# Editing a nanobody against a Pseudomonas DUF2513 domain-containing protein

Target, the DUF2513 domain-containing protein: MKRNIEFAVRLLGFIERNDHEGIGLYREELRQLFENDPISEEVPEDQTWVVVDYHLRLLETAGFVAREADIDGKIGEDNFELTWAGHEYFENNAPSGPVGDLKVRFL

Starting nanobody (numbered sequentially, not by an antibody scheme): QVQLVESGGGLVQPRGSLRLSCAASGFTSDILRMSWYRQAPGKEREMVSTIAMNVDKPNYSDSVKGRFTISRDNAKNTVYLHMNSLKPEDTAVYYCNAITNNSYPWGQGTQVTVSS

Modelled complex:
Amino acid sequence: MKRNIEFAVRLLGFIERNDHEGIGLYREELRQLFENDPISEEVPEDQTWVVVDYHLRLLETAGFVAREADIDGKIGEDNFELTWAGHEYFENNAPSGPVGDLKVRFL
Amino acid sequence: QVQLVESGGGLVQPRGSLRLSCAASGFTSDILRMSWYRQAPGKEREMVSTIAMNVDKPNYSDSVKGRFTISRDNAKNTVYLHMNSLKPEDTAVYYCNAITNNSYPWGQGTQVTVSS
């Protein structure tokens, strides 16, 4: 599976936008956000979670997110927070201007 | 568009109990997380409890751990805050909030008063 920078940046953006309490987002929440984002149209429907999981692993190994495993080992209940480096990477690579902060599509 | 309506606030004695409800309506399938916040007079709004709707993972502030329990009834699109062992410092307006796919709606709040 090839790394897609746009997917990686979008996942960082989901965390930055939605982690209001500083407690991170769960894998299941990131999967739902991706599935409901127009970017998911670039991915076959049955591959969406595989693509999300792959990029979350890459972001963790790059040091851009900190992963906390679920204490009971449940799939999808692990948690992701942006690191300092993750914030910097997102800020340097996010789409500029208002378009980057909106649902990019008219329906 | 998700709307949130809180209920169940009132006046209660110290060490008493109360149950708050937050009913969600509209595009409720978009909800990722529901939370309770509170704001006492002259203080900033603070998180009390949160629950991720697709995982069974509640979170609590340190000030309420062991005393408050958040729960959900997905059939009613409702989240509850069960408050036990209430203290005067729990006196506040309690707000329900949600994180959705594209919005961050708030309810209008419900007053909880713990009289000494």

Every structure and binding effect here is a computed prediction, plausible but unmeasured.

## Step 1: I99W

With I99W in the binder's CDR3, the modelled interaction gets weaker, so the starting sequence remains the working design. Tryptophan keeps isoleucine's contacts with target N18 and H20, adds a hydrogen bond to N18 and reaches L25. However, binder L32 loses target E29, and binder Y37 stops packing against target E21. The larger ring may fit at its neighbours' expense.

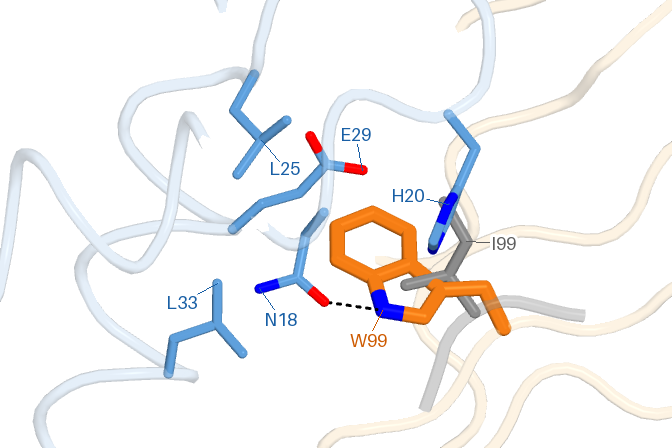
I99W near target N18, H20 and L25, with the old side chain gray, the new one orange and target residues blue. These views use one predicted model apiece and draw its polar contacts as dashes; only those that persist from model to model count as bonds in the text.

## Step 2: D30I+V55I+I99W

D30I+V55I+I99W strengthens the modelled interaction, and this becomes the working design. In CDR1, D30 only grazed target Q32, whereas I30 lies against Q32, L33 and N36, a helical surface that plausibly suits an uncharged, hydrophobic side chain. In CDR2, I55 keeps valine's partners, target Y26, E28 and E77. The binder shifts, and W99 now spreads across target N18, D19, H20, E21, I23 and L25. Tryptophan alone was unfavourable, so its value may depend on this setting, but no single edit can take the credit.

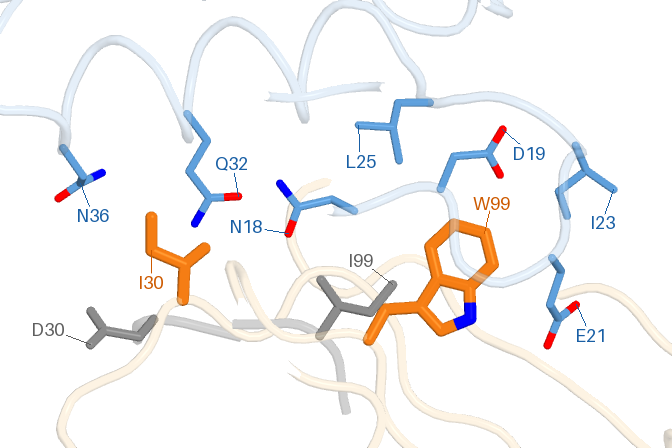
I99W and D30I among target N18, D19, E21, I23, L25, Q32 and N36.

## Step 3: N54A+N102G

After N54A+N102G, the modelled interaction is stronger, and both edits are carried forward. In CDR2, N54 rested on target Q32, while the smaller alanine sits against E28 and E29. In CDR3, position 102 trades a hydrogen bond to target R17 for one from its backbone to N18. Binder N101 also gains a bond to target N18 and contact with L33. Smaller residues may let both loops settle closer.

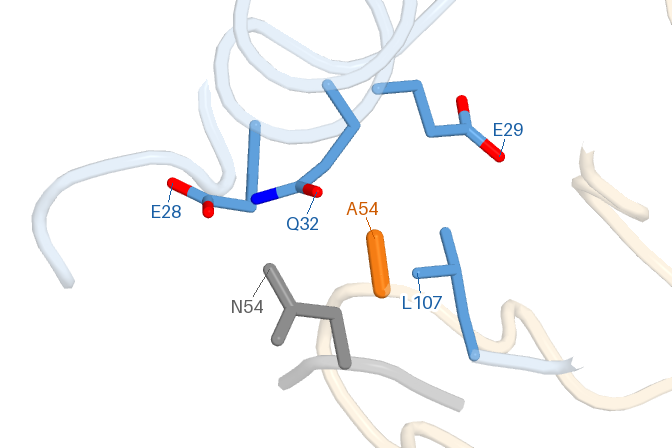
N54A near target E28, E29 and Q32.

## Step 4: S103L

S103L leaves the modelled interaction about the same and is not kept. This CDR3 position bonds to target H20 through its backbone, which leucine does just as serine did. The larger side chain finds no new partner.

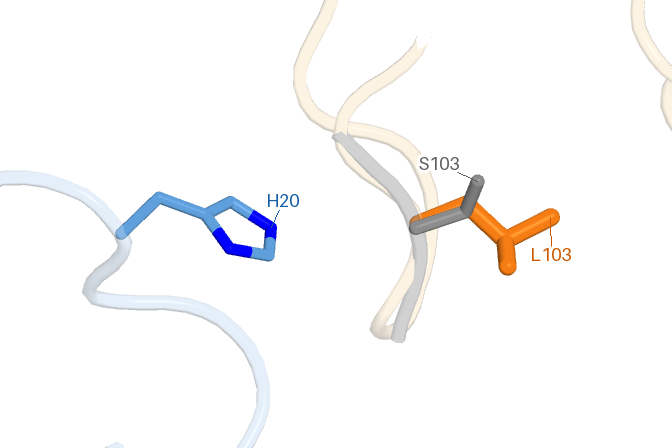
S103L beside target H20.

## Step 5: S29T+I30M+I31G

The CDR1 edits S29T+I30M+I31G give a weaker modelled interaction and are dropped. S29 had brushed target residues 102–105, I30 had covered target Q32, L33 and N36, and I31 had touched target F106. None of the replacements holds a steady contact. Exchanging two branched hydrophobic residues for flexible methionine and glycine probably loosens the loop.

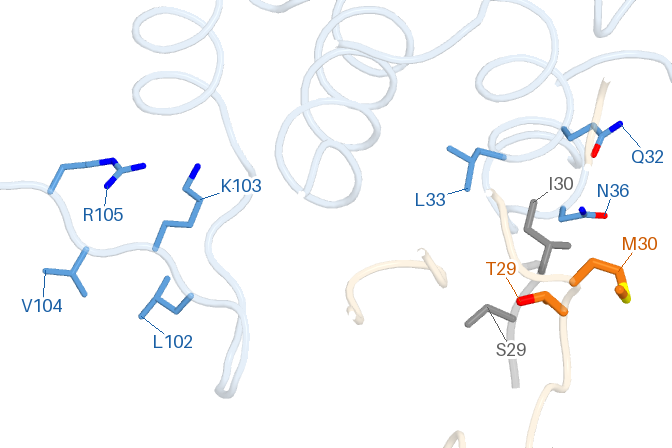
I30M and S29T with target Q32, L33, N36 and residues 102–105.

## Step 6: S29N+L32M+S103G

For S29N+L32M+S103G, the modelled interaction weakens, and the working design stands. N29 stays peripheral, and G103 preserves the backbone bond to target H20. In CDR1, M32 adds target L25 to leucine's partners N18, E29 and L33. Meanwhile, binder I30 loses target Q32 and L33, and binder N101 loses its bond to target N18. These losses may outweigh the added reach.

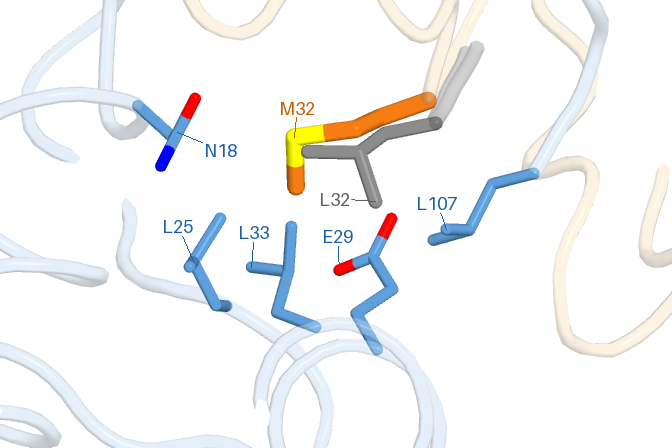
L32M among target N18, L25, E29 and L33.

## Step 7: I30F+A52F

I30F+A52F makes the modelled interaction weaker and is set aside. F30 meets the same target residues as isoleucine, and F52 in CDR2 meets target Y26 as alanine did. Binder R33, however, no longer lies against Y26. The rings add bulk without new partners, perhaps crowding the arginine.

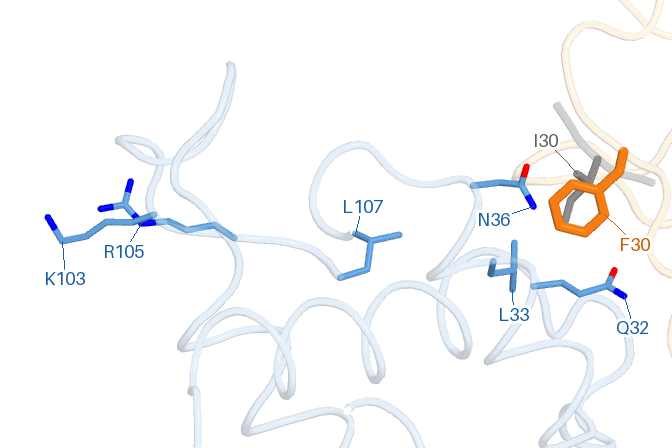
I30F near target Q32, L33 and N36.

## Step 8: A54S

The modelled interaction is essentially unchanged by A54S, so alanine stays. Its packing against target E28 and E29 gives way to serine's faint contact with those residues and Q32. The hydroxyl gains no hydrogen bond, and either small residue seems acceptable.

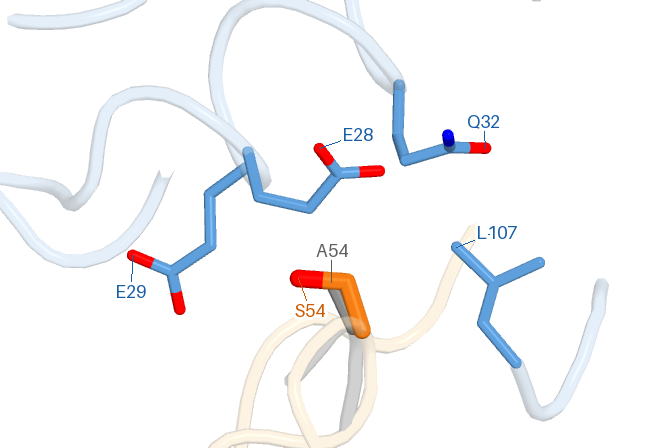
A54S beside target E28, E29 and Q32.

## Step 9: L32I+G102S

With L32I+G102S, the modelled interaction holds steady, and neither edit is adopted. I32 retains target N18 and L33, exchanging E29 for L25 and L107. S102 gives up the backbone bond to target N18 and only skims R17. Binder I30 and N101 lose contacts too, but binder V2, G26 and F27 engage target K103 and V104, possibly compensating.

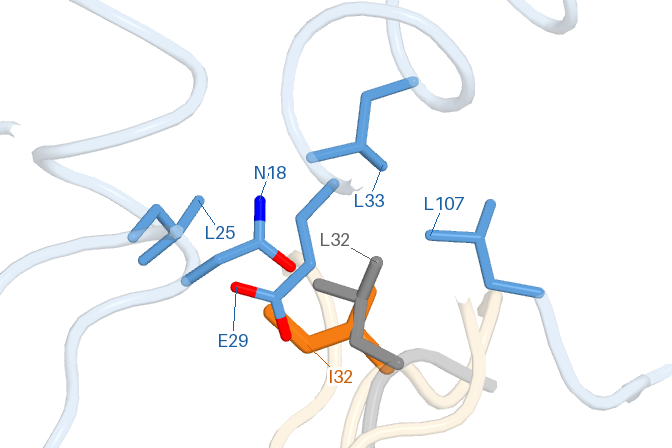
L32I among target N18, L25, E29, L33 and L107.

## Step 10: L32E

L32E makes the modelled interaction much weaker and is discarded. Leucine touched target N18, E29 and L33, while glutamate keeps only L33. A negative charge is probably costly between a hydrophobic leucine and another glutamate.

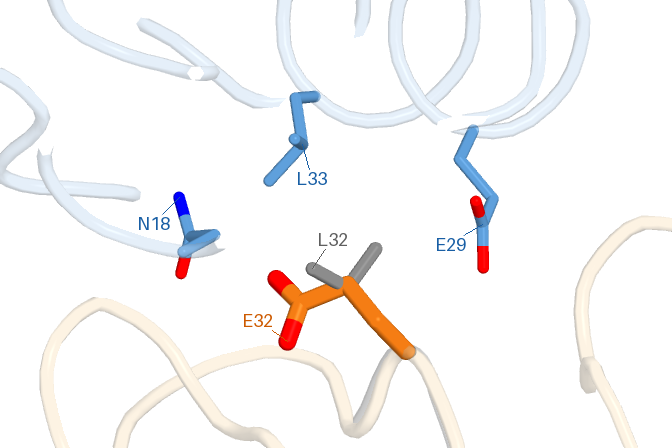
L32E near target N18, E29 and L33.

## Step 11: L32T+G102L

L32T+G102L brings no real change in the modelled interaction, so the working design is retained. T32 keeps target N18 and L33, swapping E29 for L107. L102 loses the backbone bond to target N18 but reaches target V99. Binder G26 and T28 form backbone bonds with the target's tail, which may again offset contacts lost by binder I30 and N101.

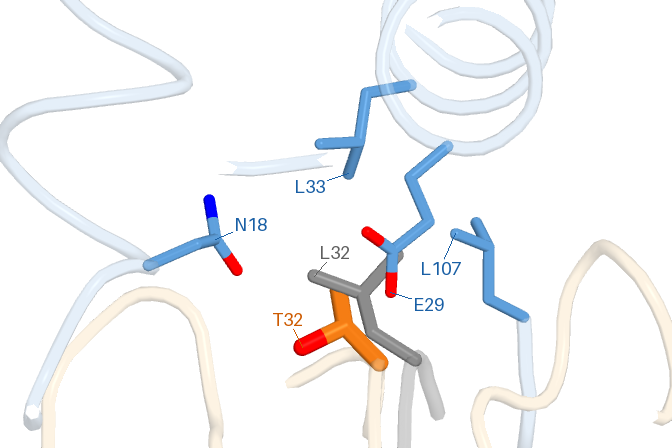
L32T with target N18, E29, L33 and L107.

## Step 12: R33L+G102S

Under R33L+G102S, the modelled interaction becomes far weaker, and the pair is dropped. The binder can no longer be placed reliably. R33, in CDR1, had formed a salt bridge with target E29, bonded to the backbone of G24 and rested on Y26. Leucine can supply neither polar link. Since G102S was tolerated in step 9, albeit in different company, losing arginine is the likelier cause.

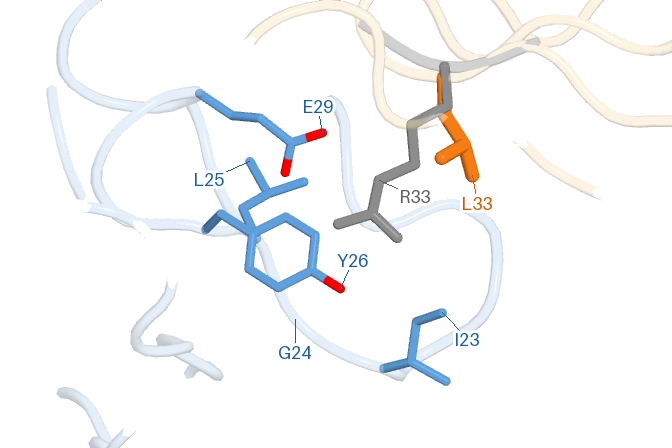
R33L laid onto the earlier design's pose, near target G24, Y26 and E29.

## Step 13: T100A

With T100A, the modelled interaction gets stronger, and the edit joins the working design. This CDR3 threonine lightly touched target N18 and H20, and alanine only grazes N18, so direct contacts do not explain the gain. Elsewhere, binder N101 adds a backbone bond to target N18, and binder A54 reaches target Q32, although binder Y104 stops packing on target E21. The smaller side chain may let the loop seat better.

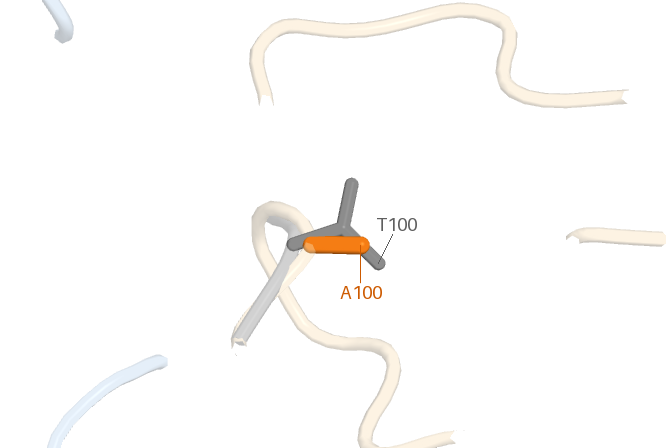
T100A, with no target residue close enough to be drawn.

## Step 14: R33Y

R33Y greatly weakens the modelled interaction, so arginine stays. Tyrosine touches target H20 instead of G24, Y26 and E29. The binder shifts, breaking the bond from its framework Y37 to target E21 and the contact between its A52 and target Y26. This lone edit supports the inference that arginine's charge and hydrogen bonding anchor the pose.

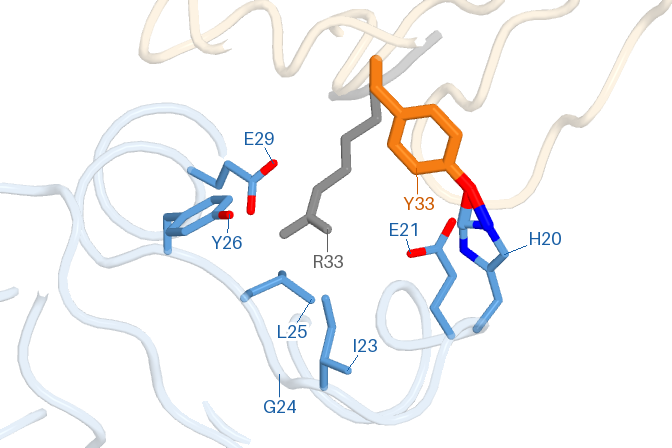
R33Y near target H20, G24, Y26 and E29.

## Step 15: L32A

A weaker modelled interaction follows L32A, which is not kept. Alanine loses target N18 and L33 and barely reaches E29 and L107. CDR3 rearranges its hydrogen bonds, with gains that apparently fall short. A methyl group seems too small to fill leucine's space.

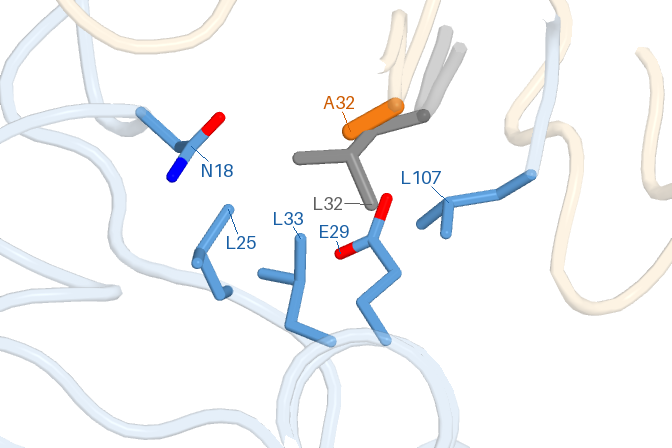
L32A among target N18, E29, L33 and L107.

## Step 16: G102A

G102A weakens the modelled interaction, and glycine remains. Alanine preserves the backbone bond to target N18 and adds contact with R17, but binder I30 and A54 lose target Q32, and binder L32 loses target E29. Other contacts are gained, and larger residues here were tolerated alongside edits at 32, so simple crowding does not explain the result.

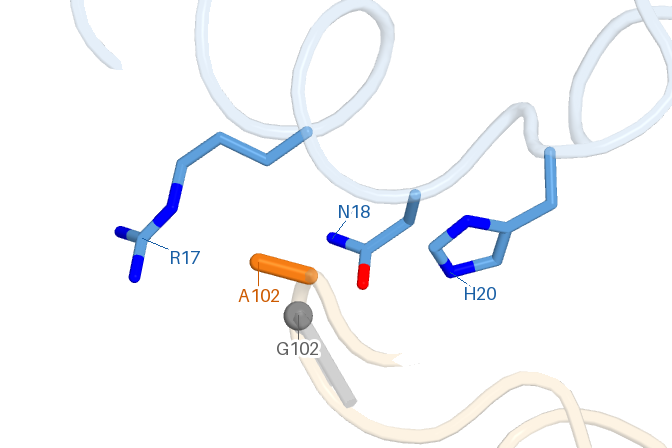
G102A beside target R17, N18 and H20.

## Step 17: A54V+I55M+Y104L

The modelled interaction gets weaker with A54V+I55M+Y104L, and none is carried forward. V54 loses target E29, while M55 keeps isoleucine's partners. In CDR3, L104 still touches target H20 but cannot make tyrosine's hydrogen bond to E21. Binder I30 also loses target L33 and N36. Any of these losses could contribute.

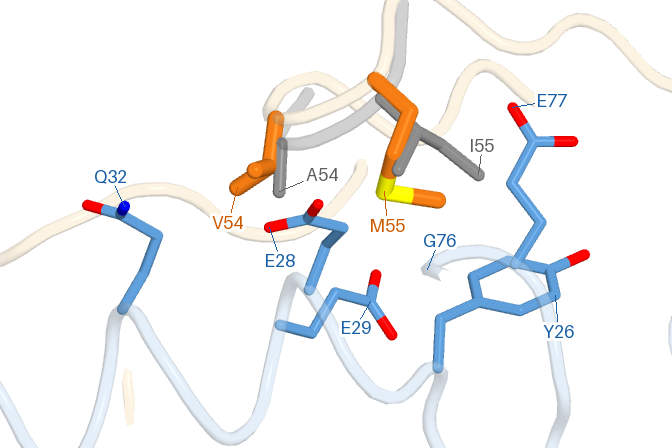
I55M and A54V near target Y26, E28, E29, Q32 and E77.

## Step 18: N101Q+Y104F

N101Q+Y104F yields a weaker modelled interaction and is left behind. The longer Q101 keeps target L33 but loses asparagine's hydrogen bonds to R17 and N18. F104 lies against target H20 and E21, yet lacks the hydroxyl that bonded to E21. Both edits are conservative, but these polar links seem to need precise length and chemistry.

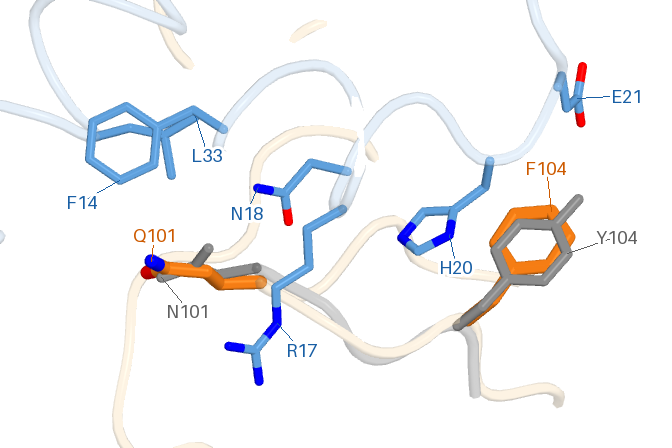
N101Q and Y104F with target R17, N18, H20, E21 and L33.

## Step 19: I55Q+K57Y+Y104T

With I55Q+K57Y+Y104T, the modelled interaction is much weaker, and the working design is unchanged. Q55 loses target E77. In CDR2, Y57 rests on target Y26 and E77 but cannot replace lysine's salt bridges to D70 and E77. T104 loses the bond to target E21, and the binder shifts. Removing a positive charge from an acidic patch is a plausible cause, though it is not isolated.

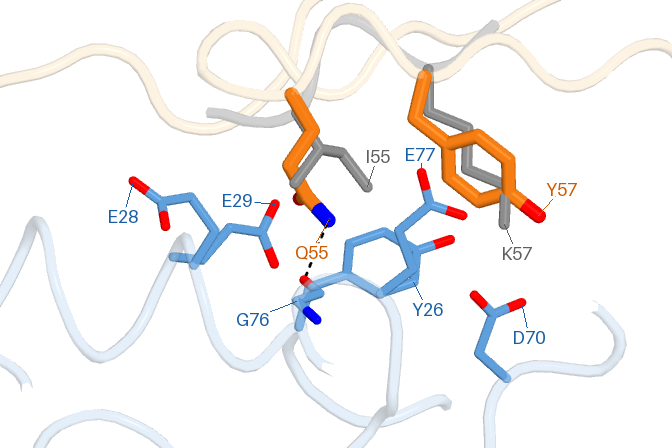
I55Q and K57Y near target Y26, E28, D70 and E77.

## The resulting design

The best design dates from step 13 and carries D30I+N54A+V55I+I99W+T100A+N102G. Its modelled interaction is far stronger than the starting one, and its interface is predicted with confidence.

Final sequence: QVQLVESGGGLVQPRGSLRLSCAASGFTSIILRMSWYRQAPGKEREMVSTIAMAIDKPNYSDSVKGRFTISRDNAKNTVYLHMNSLKPEDTAVYYCNAWANGSYPWGQGTQVTVSS

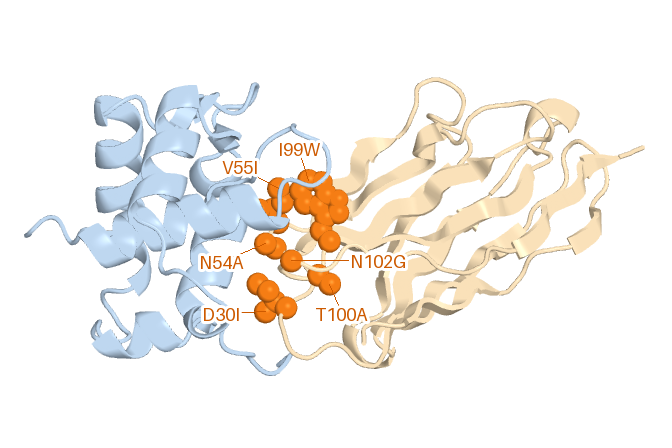
The final complex, with the target pale blue, the binder pale orange and side chains that differ from the start as orange spheres.

## What this target wants

The predictions favour positive charges facing the target's acidic residues. The clearest case is binder R33, which ties together target E29, G24 and Y26. Binder K57 pairs with target D70 and E77, though it was only changed alongside other edits.

They also favour medium-sized hydrophobic side chains in CDR1: binder I30 and L32 both cover target L33, and isoleucine or threonine at 32 was tolerated in combination. Binder I55 rests on target Y26, and W99 spans target N18 to L25, but the tryptophan was favourable only as part of a set.

Around these, the preferred pattern keeps binder N101 bonded to target R17 and N18, and binder Y37 and Y104 bonded to target E21. Small residues suit binder positions 54, 100 and 102.

The predictions argue against replacing R33, putting an acid or alanine at binder position 32, adding rings at 30 and 52 together, and combining edits that strip the polar links of K57, N101 or Y104.